Designing a minibinder against sporulation initiation phosphotransferase F

Sporulation initiation phosphotransferase F (Spo0F) is a response regulator in the phosphorelay that starts spore formation in Bacilli.

Target sequence: MKGKVLIVDDQFGIRILLNEVLQKEGYDTYQAANGVHALEIVTKYSPDLVLLDMKIPGMDGIEILKRMKVIDPDIRVIIMTAYGELDMIQEAKELGALTHFAKPFDIDDIRAAVKKYIPISTN

The site combines a helical face, including target G13, I14, I16, L17 and V21, with the neighboring P104, F105 and I107. Polar residues line the rim, among them Q11, E20, K24, K55, D106, D108 and R111.

The starting binder has 65 residues and meets the site with two helices: SNEEQDAELLRFLERKIRENREELKEAERRGDEEKAEDIREVLEILEHNFERLREKMRRRAAASQ

Its first helix lays L9 and F12 on the target's helical face, while its second runs from target Q11 past P104 to D108. Every structure and binding effect here is computed, and none is measured. Substitutions are always in the binder, and each candidate is built on and compared with the working design, the best so far.

The first candidate combines F12→L, E44→A and L46→G, and is predicted to be a much looser binder than the start. L12 reaches target V21 but gives up I16 and L17, A44 leaves target P104, and G46 loses a faint contact with target L17. New salt bridges to target E20 do not compensate. All three side chains shrink, so lost packing is a likely cause, and glycine may also destabilize the helix.

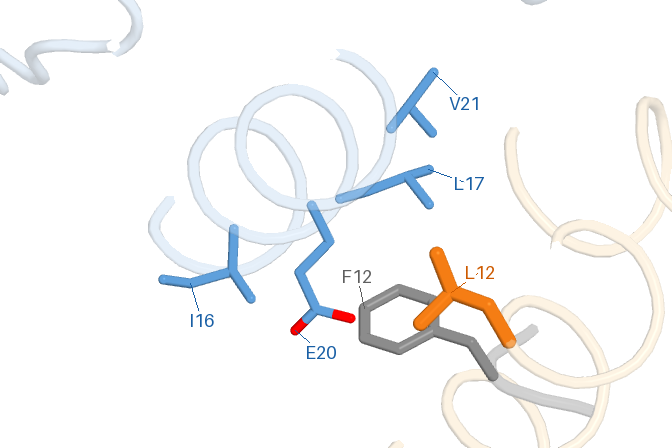
Binder F12→L beside target I16, L17, E20 and V21, with the old side chain gray, the new one orange and target residues blue. Dashes in these pictures mark polar contacts in a single prediction; the text counts only contacts that most of the models share.

Swapping in N2→M, K16→L and V42→Q is expected to make a stronger binder. L16 packs against target G13 and I16, where lysine only grazed I16. Q42 keeps valine's contacts with target Q11 and I14 and hydrogen-bonds to the backbone of G13, which has no side chain to shield it. M2 merely brushes target E25. Binder L13 also meets target L17, and binder D38 bonds to target Q11, though it sits near the like-charged D10. The three substitutions enter the working design together.

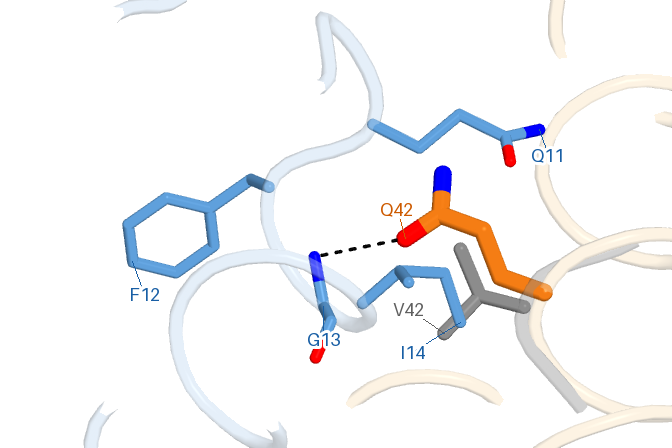
Binder V42→Q with target Q11, F12, G13 and I14.

In the R11→G, R60→E and S64→A variant, the predicted interaction is essentially preserved. None of these positions holds a steady target contact before or after, which probably explains the tolerance. The working design is unchanged.

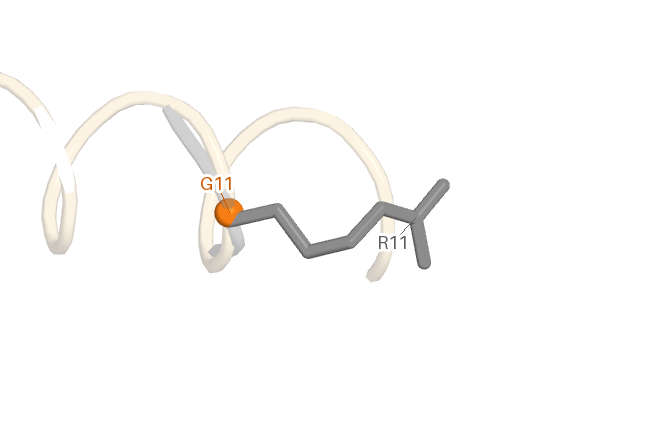
Binder R11→G, with no target residue close enough to draw.

With E41→Y and H48→Y, predicted binding suffers. Y48 packs on target P104, F105 and D106, more fully than histidine did. Y41 rests on target Q11 and K103, but gives up glutamate's hydrogen bond to Q11 and salt bridge to K55. Those polar links may be worth more than the added aromatic surface, and the pair is dropped.

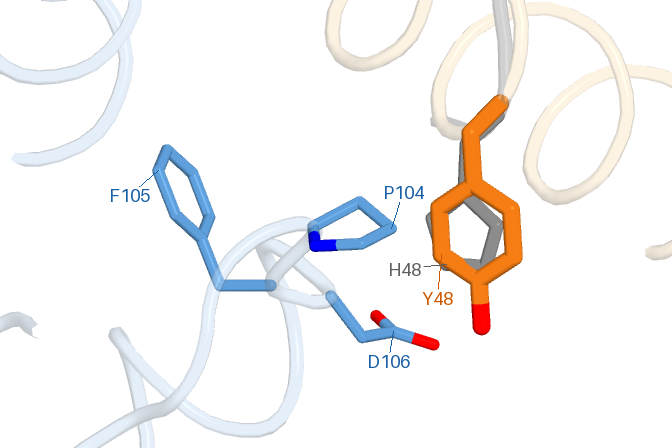
Binder H48→Y with target P104, F105 and D106.

Predicted affinity for L9→F, E41→V and I45→L falls far below the working design's. The model cannot place this binder reliably, so its contacts are unknown. The substitutions disturb L9's fit on target V21 and I107, E41's polar links, and I45's seat among target I14, K103, P104 and F105. Any of these could be responsible.

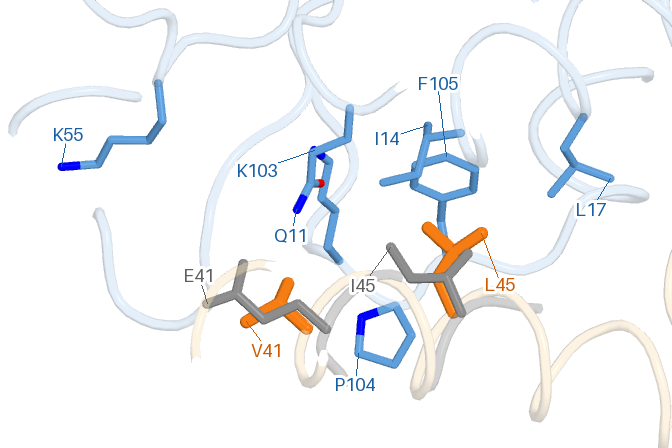
Binder I45→L and E41→V with target Q11, I14, L17, K55, K103, P104 and F105.

For Q42→F and N49→H, we'd expect much weaker binding. Again no dependable bound arrangement emerges. In the working design, both amides bond to target backbone, Q42 at G13 and N49 at F105 and I107. Phenylalanine cannot make such a bond, and histidine may have the wrong shape to stand in for asparagine.

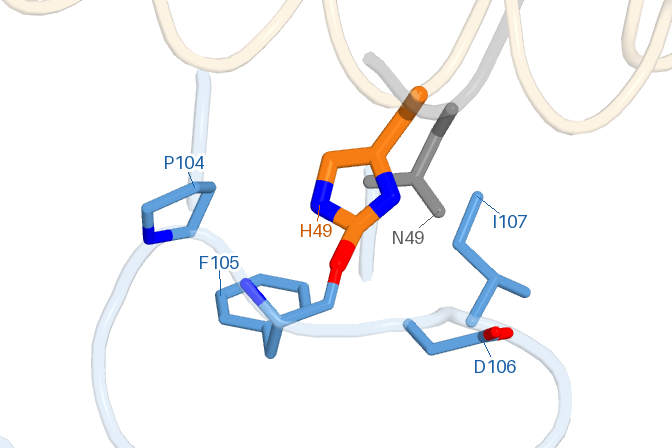
Binder N49→H with target P104, F105, D106 and I107.

The next candidate carries L16→N, R30→A and Q42→V, and is modelled as a far looser binder. N16 only skims target I16, and V42 still packs but cannot bond to the target G13 backbone. The contacts of binder L13 with target L17 and binder D38 with target Q11 also vanish. Since position 30 is away from the interface, the loss probably comes from undoing the earlier gains at 16 and 42.

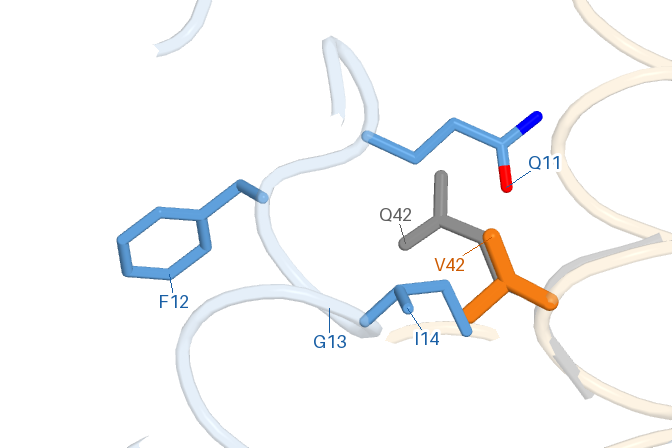
Binder Q42→V with target Q11, F12, G13 and I14.

Introducing L16→Y and E41→Y should, by prediction, leave a much weaker binder. Y16 shifts from target I16 toward F12 and bonds to the G13 backbone. Y41 again forfeits the links to target Q11 and K55, and binder D38 loses its bond to Q11 too. Both candidates with Y41 fare poorly, which casts suspicion on it, although it is never tested alone.

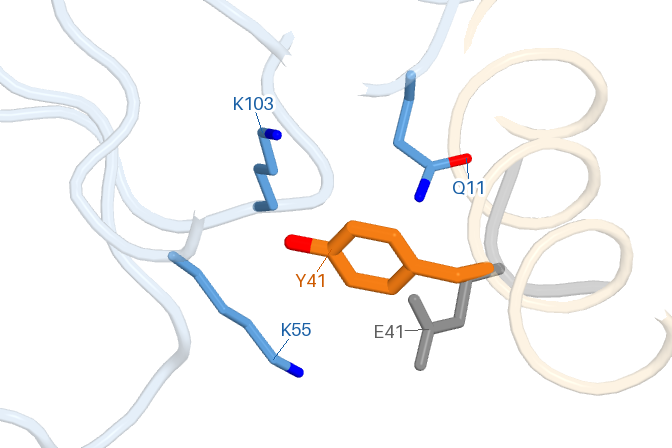
Binder E41→Y with target Q11, K55 and K103.

In the F12→D, N49→M and R52→F variant, the computed interaction is greatly weakened. No trustworthy placement is found, so the explanation rests on chemistry. D12 would bring a negative charge to target I16, L17 and the acidic E20. M49 cannot reproduce asparagine's backbone bonds, and F52 cannot form a salt bridge with target D106.

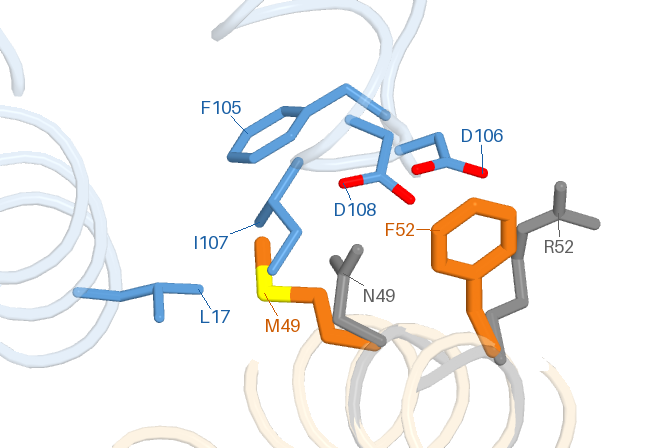
Binder N49→M and R52→F, laid onto the earlier design's pose, with target L17, F105, D106, I107 and D108.

With E19→K and L46→F, predicted binding improves. Leucine at 46 reached only target L17, whereas phenylalanine covers G13, I14 and L17, even as binder L16 leaves G13. A broad ring plausibly fills the space over the target's glycine. K19 makes only a glancing contact with target F12, but its share cannot be separated. Both substitutions join the working design.

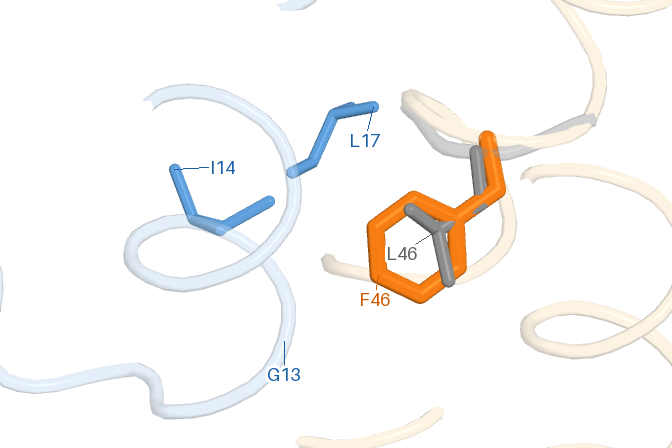
Binder L46→F with target G13, I14 and L17.

Predicted affinity for L13→I, I45→Q and N49→Q shows a decline from the working design. I13 still packs on target L17. Q45 gains a bond to the target F105 backbone but loses K103, and places a polar group against the hydrophobic I14. The longer Q49 keeps its bond to target I107 and loses the one to F105. Asparagine's length may suit this backbone better, and the set is discarded.

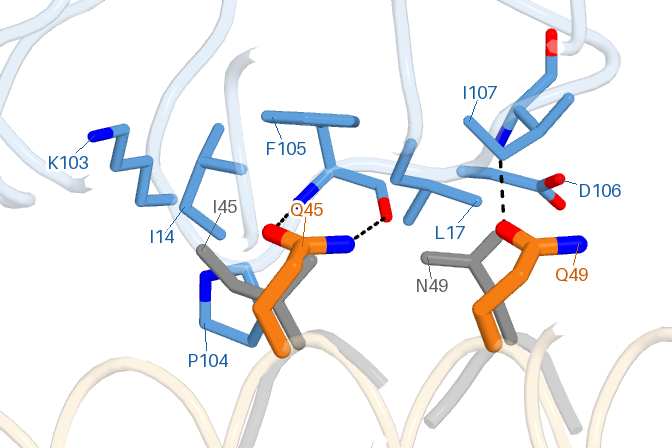
Binder I45→Q and N49→Q with target I14, L17, K103, P104, F105, D106 and I107.

For D6→M and F46→S, we'd expect binding far weaker than the working design's. Neither new residue holds a steady contact. The salt bridge to target R111 goes, as does the ring's cover of G13, I14 and L17, and binder L9 slips off target I107. As with G46, a small residue here probably leaves a hydrophobic gap, though the lost charge pair may contribute.

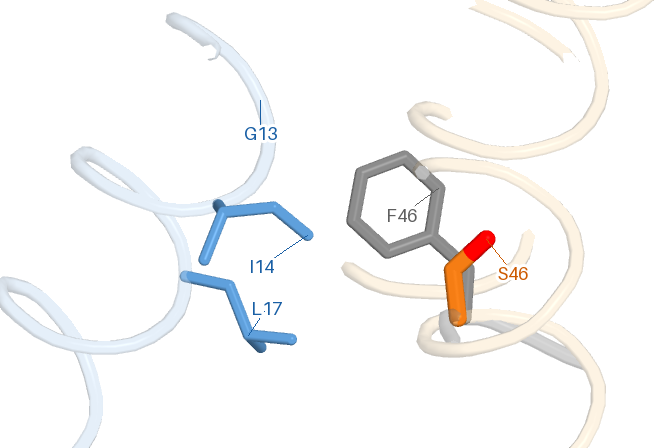
Binder F46→S with target G13, I14 and L17.

The candidate with Q5→R and L16→R is predicted to be about as tight a binder as the working design. R5 trades a bond to the target K24 backbone for a salt bridge with E25. R16 loses target L17 but still packs on I16, presumably through its long aliphatic stem. The effects may be small or may cancel, and neither substitution is kept.

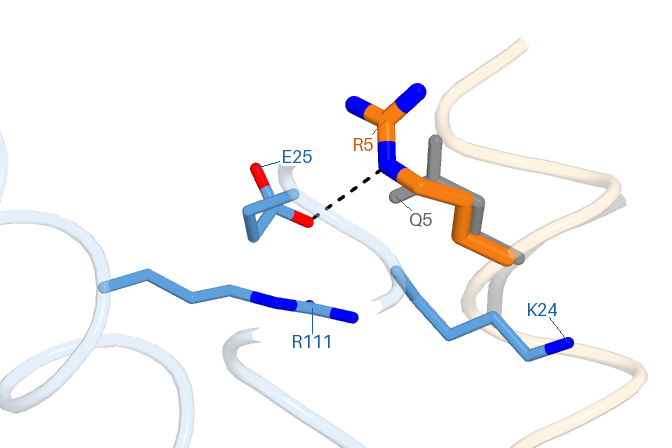
Binder Q5→R with target K24, E25 and R111.

Swapping in N20→Y and I45→V is expected to give a stronger binder. Asparagine at 20 had no steady contact, while tyrosine reaches target G13, packing on it and bonding to its backbone. V45 keeps target I14, P104 and F105 but releases K103, and binder F46 draws away from I14. The new tyrosine contact is the likelier source of the gain, but the two are not tested apart. Both are carried forward.

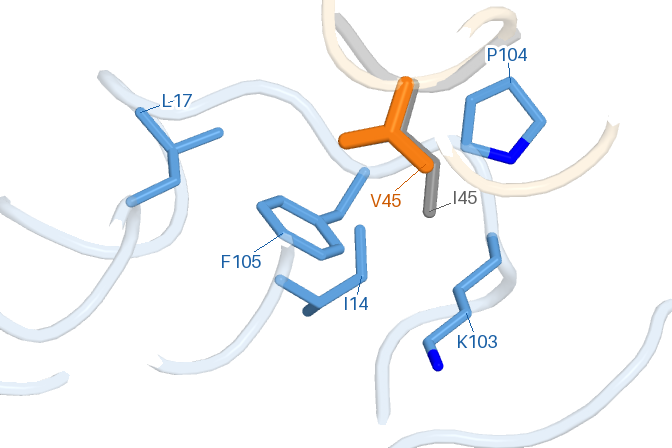
Binder I45→V with target I14, L17, K103, P104 and F105.

In the Q5→W, F12→I and H48→L variant, the modelled interaction is weakened. W5 spreads over target V21, K24 and R111, but binder L9 loses V21 and binder D6 loses its bridge to R111, suggesting that the ring displaces them. I12 retains only target E20, abandoning I16 and L17 as L12 did. L48 stays on target P104. The working design stands.

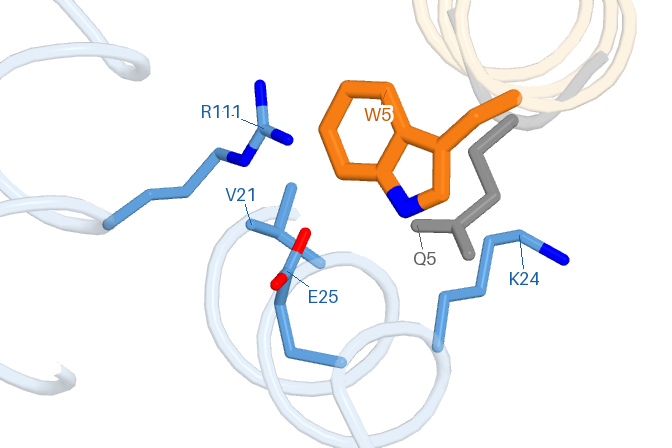
Binder Q5→W with target V21, K24, E25 and R111.

With M2→S, E8→K and L16→F, predicted binding suffers. K8 replaces a salt bridge to target K24 with a like charge, and S2 loses light contacts with target E25 and R111. Binder Q5 and D6 also let go of target K24 and R111. F16 packs on target I16 as leucine did, so the likelier problem is a loosened start to the first helix.

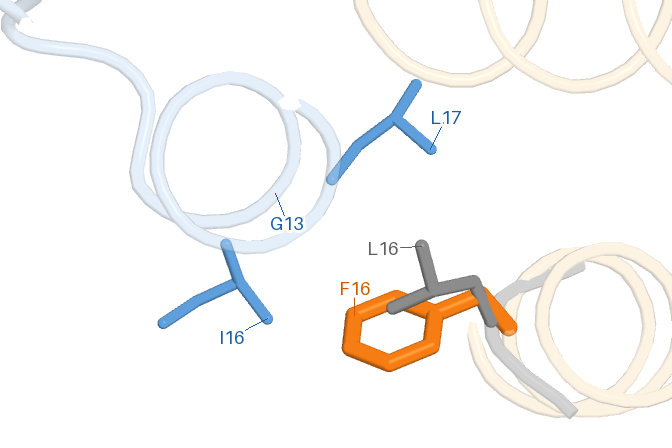
Binder L16→F with target G13, I16 and L17.

Predicted affinity for E47→R, R52→K and R54→K shows no real departure from the working design. Positions 47 and 54 make no steady contact, and K52 keeps the salt bridge to target D106. A positive charge appears sufficient there. These substitutions are not adopted.

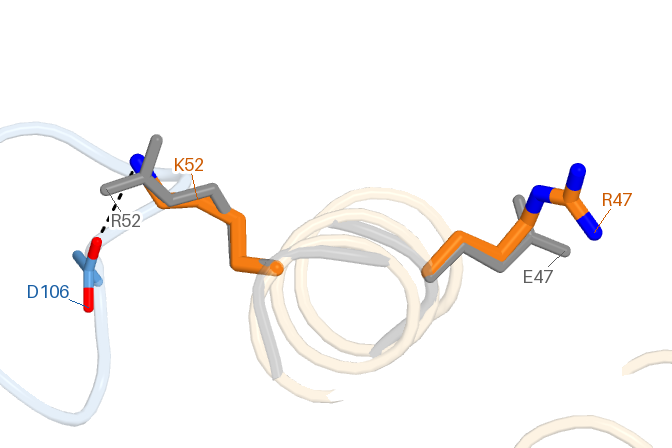
Binder R52→K and E47→R with target D106.

The best design overall carries N2→M, K16→L, E19→K, N20→Y, V42→Q, I45→V and L46→F. It is predicted to bind far better than the start, with a confidently modelled interface.

Final sequence: SMEEQDAELLRFLERLIRKYREELKEAERRGDEEKAEDIREQLEVFEHNFERLREKMRRRAAASQ

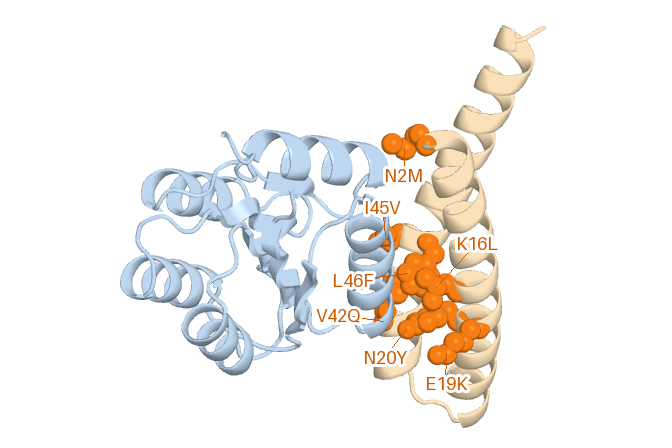
The whole final complex, with the target pale blue, the binder pale orange and side chains that differ from the start as orange spheres.

Because the substitutions come in groups, preferences at single positions are inferences. At the center, the predictions favor hydrophobic cover: binder F12 on target I16 and L17, F46 over target G13 and L17, L9 on target V21 and I107, and L13 on target L17. Binder position 45 suits a compact branched residue such as valine against target I14, P104 and F105. Position 16 does well with leucine on target I16, though arginine appears tolerable.

The predictions also favor polar groups that reach exposed target backbone, with binder Q42 and Y20 at G13, and binder N49 at F105 and I107. At the rim they favor complementary charges: binder D6 with target R111, E8 with target K24, E41 with target K55 and Q11, and arginine or lysine at 52 with target D106.

They weigh against small residues at binder position 46, giving up the ring at 12, replacing N49, reversing the charge at 8, and trading polar links for bulk, as at 41. Binder positions away from the target, such as 11, 47, 54, 60 and 64, tolerate the changes tried but show no predicted gain.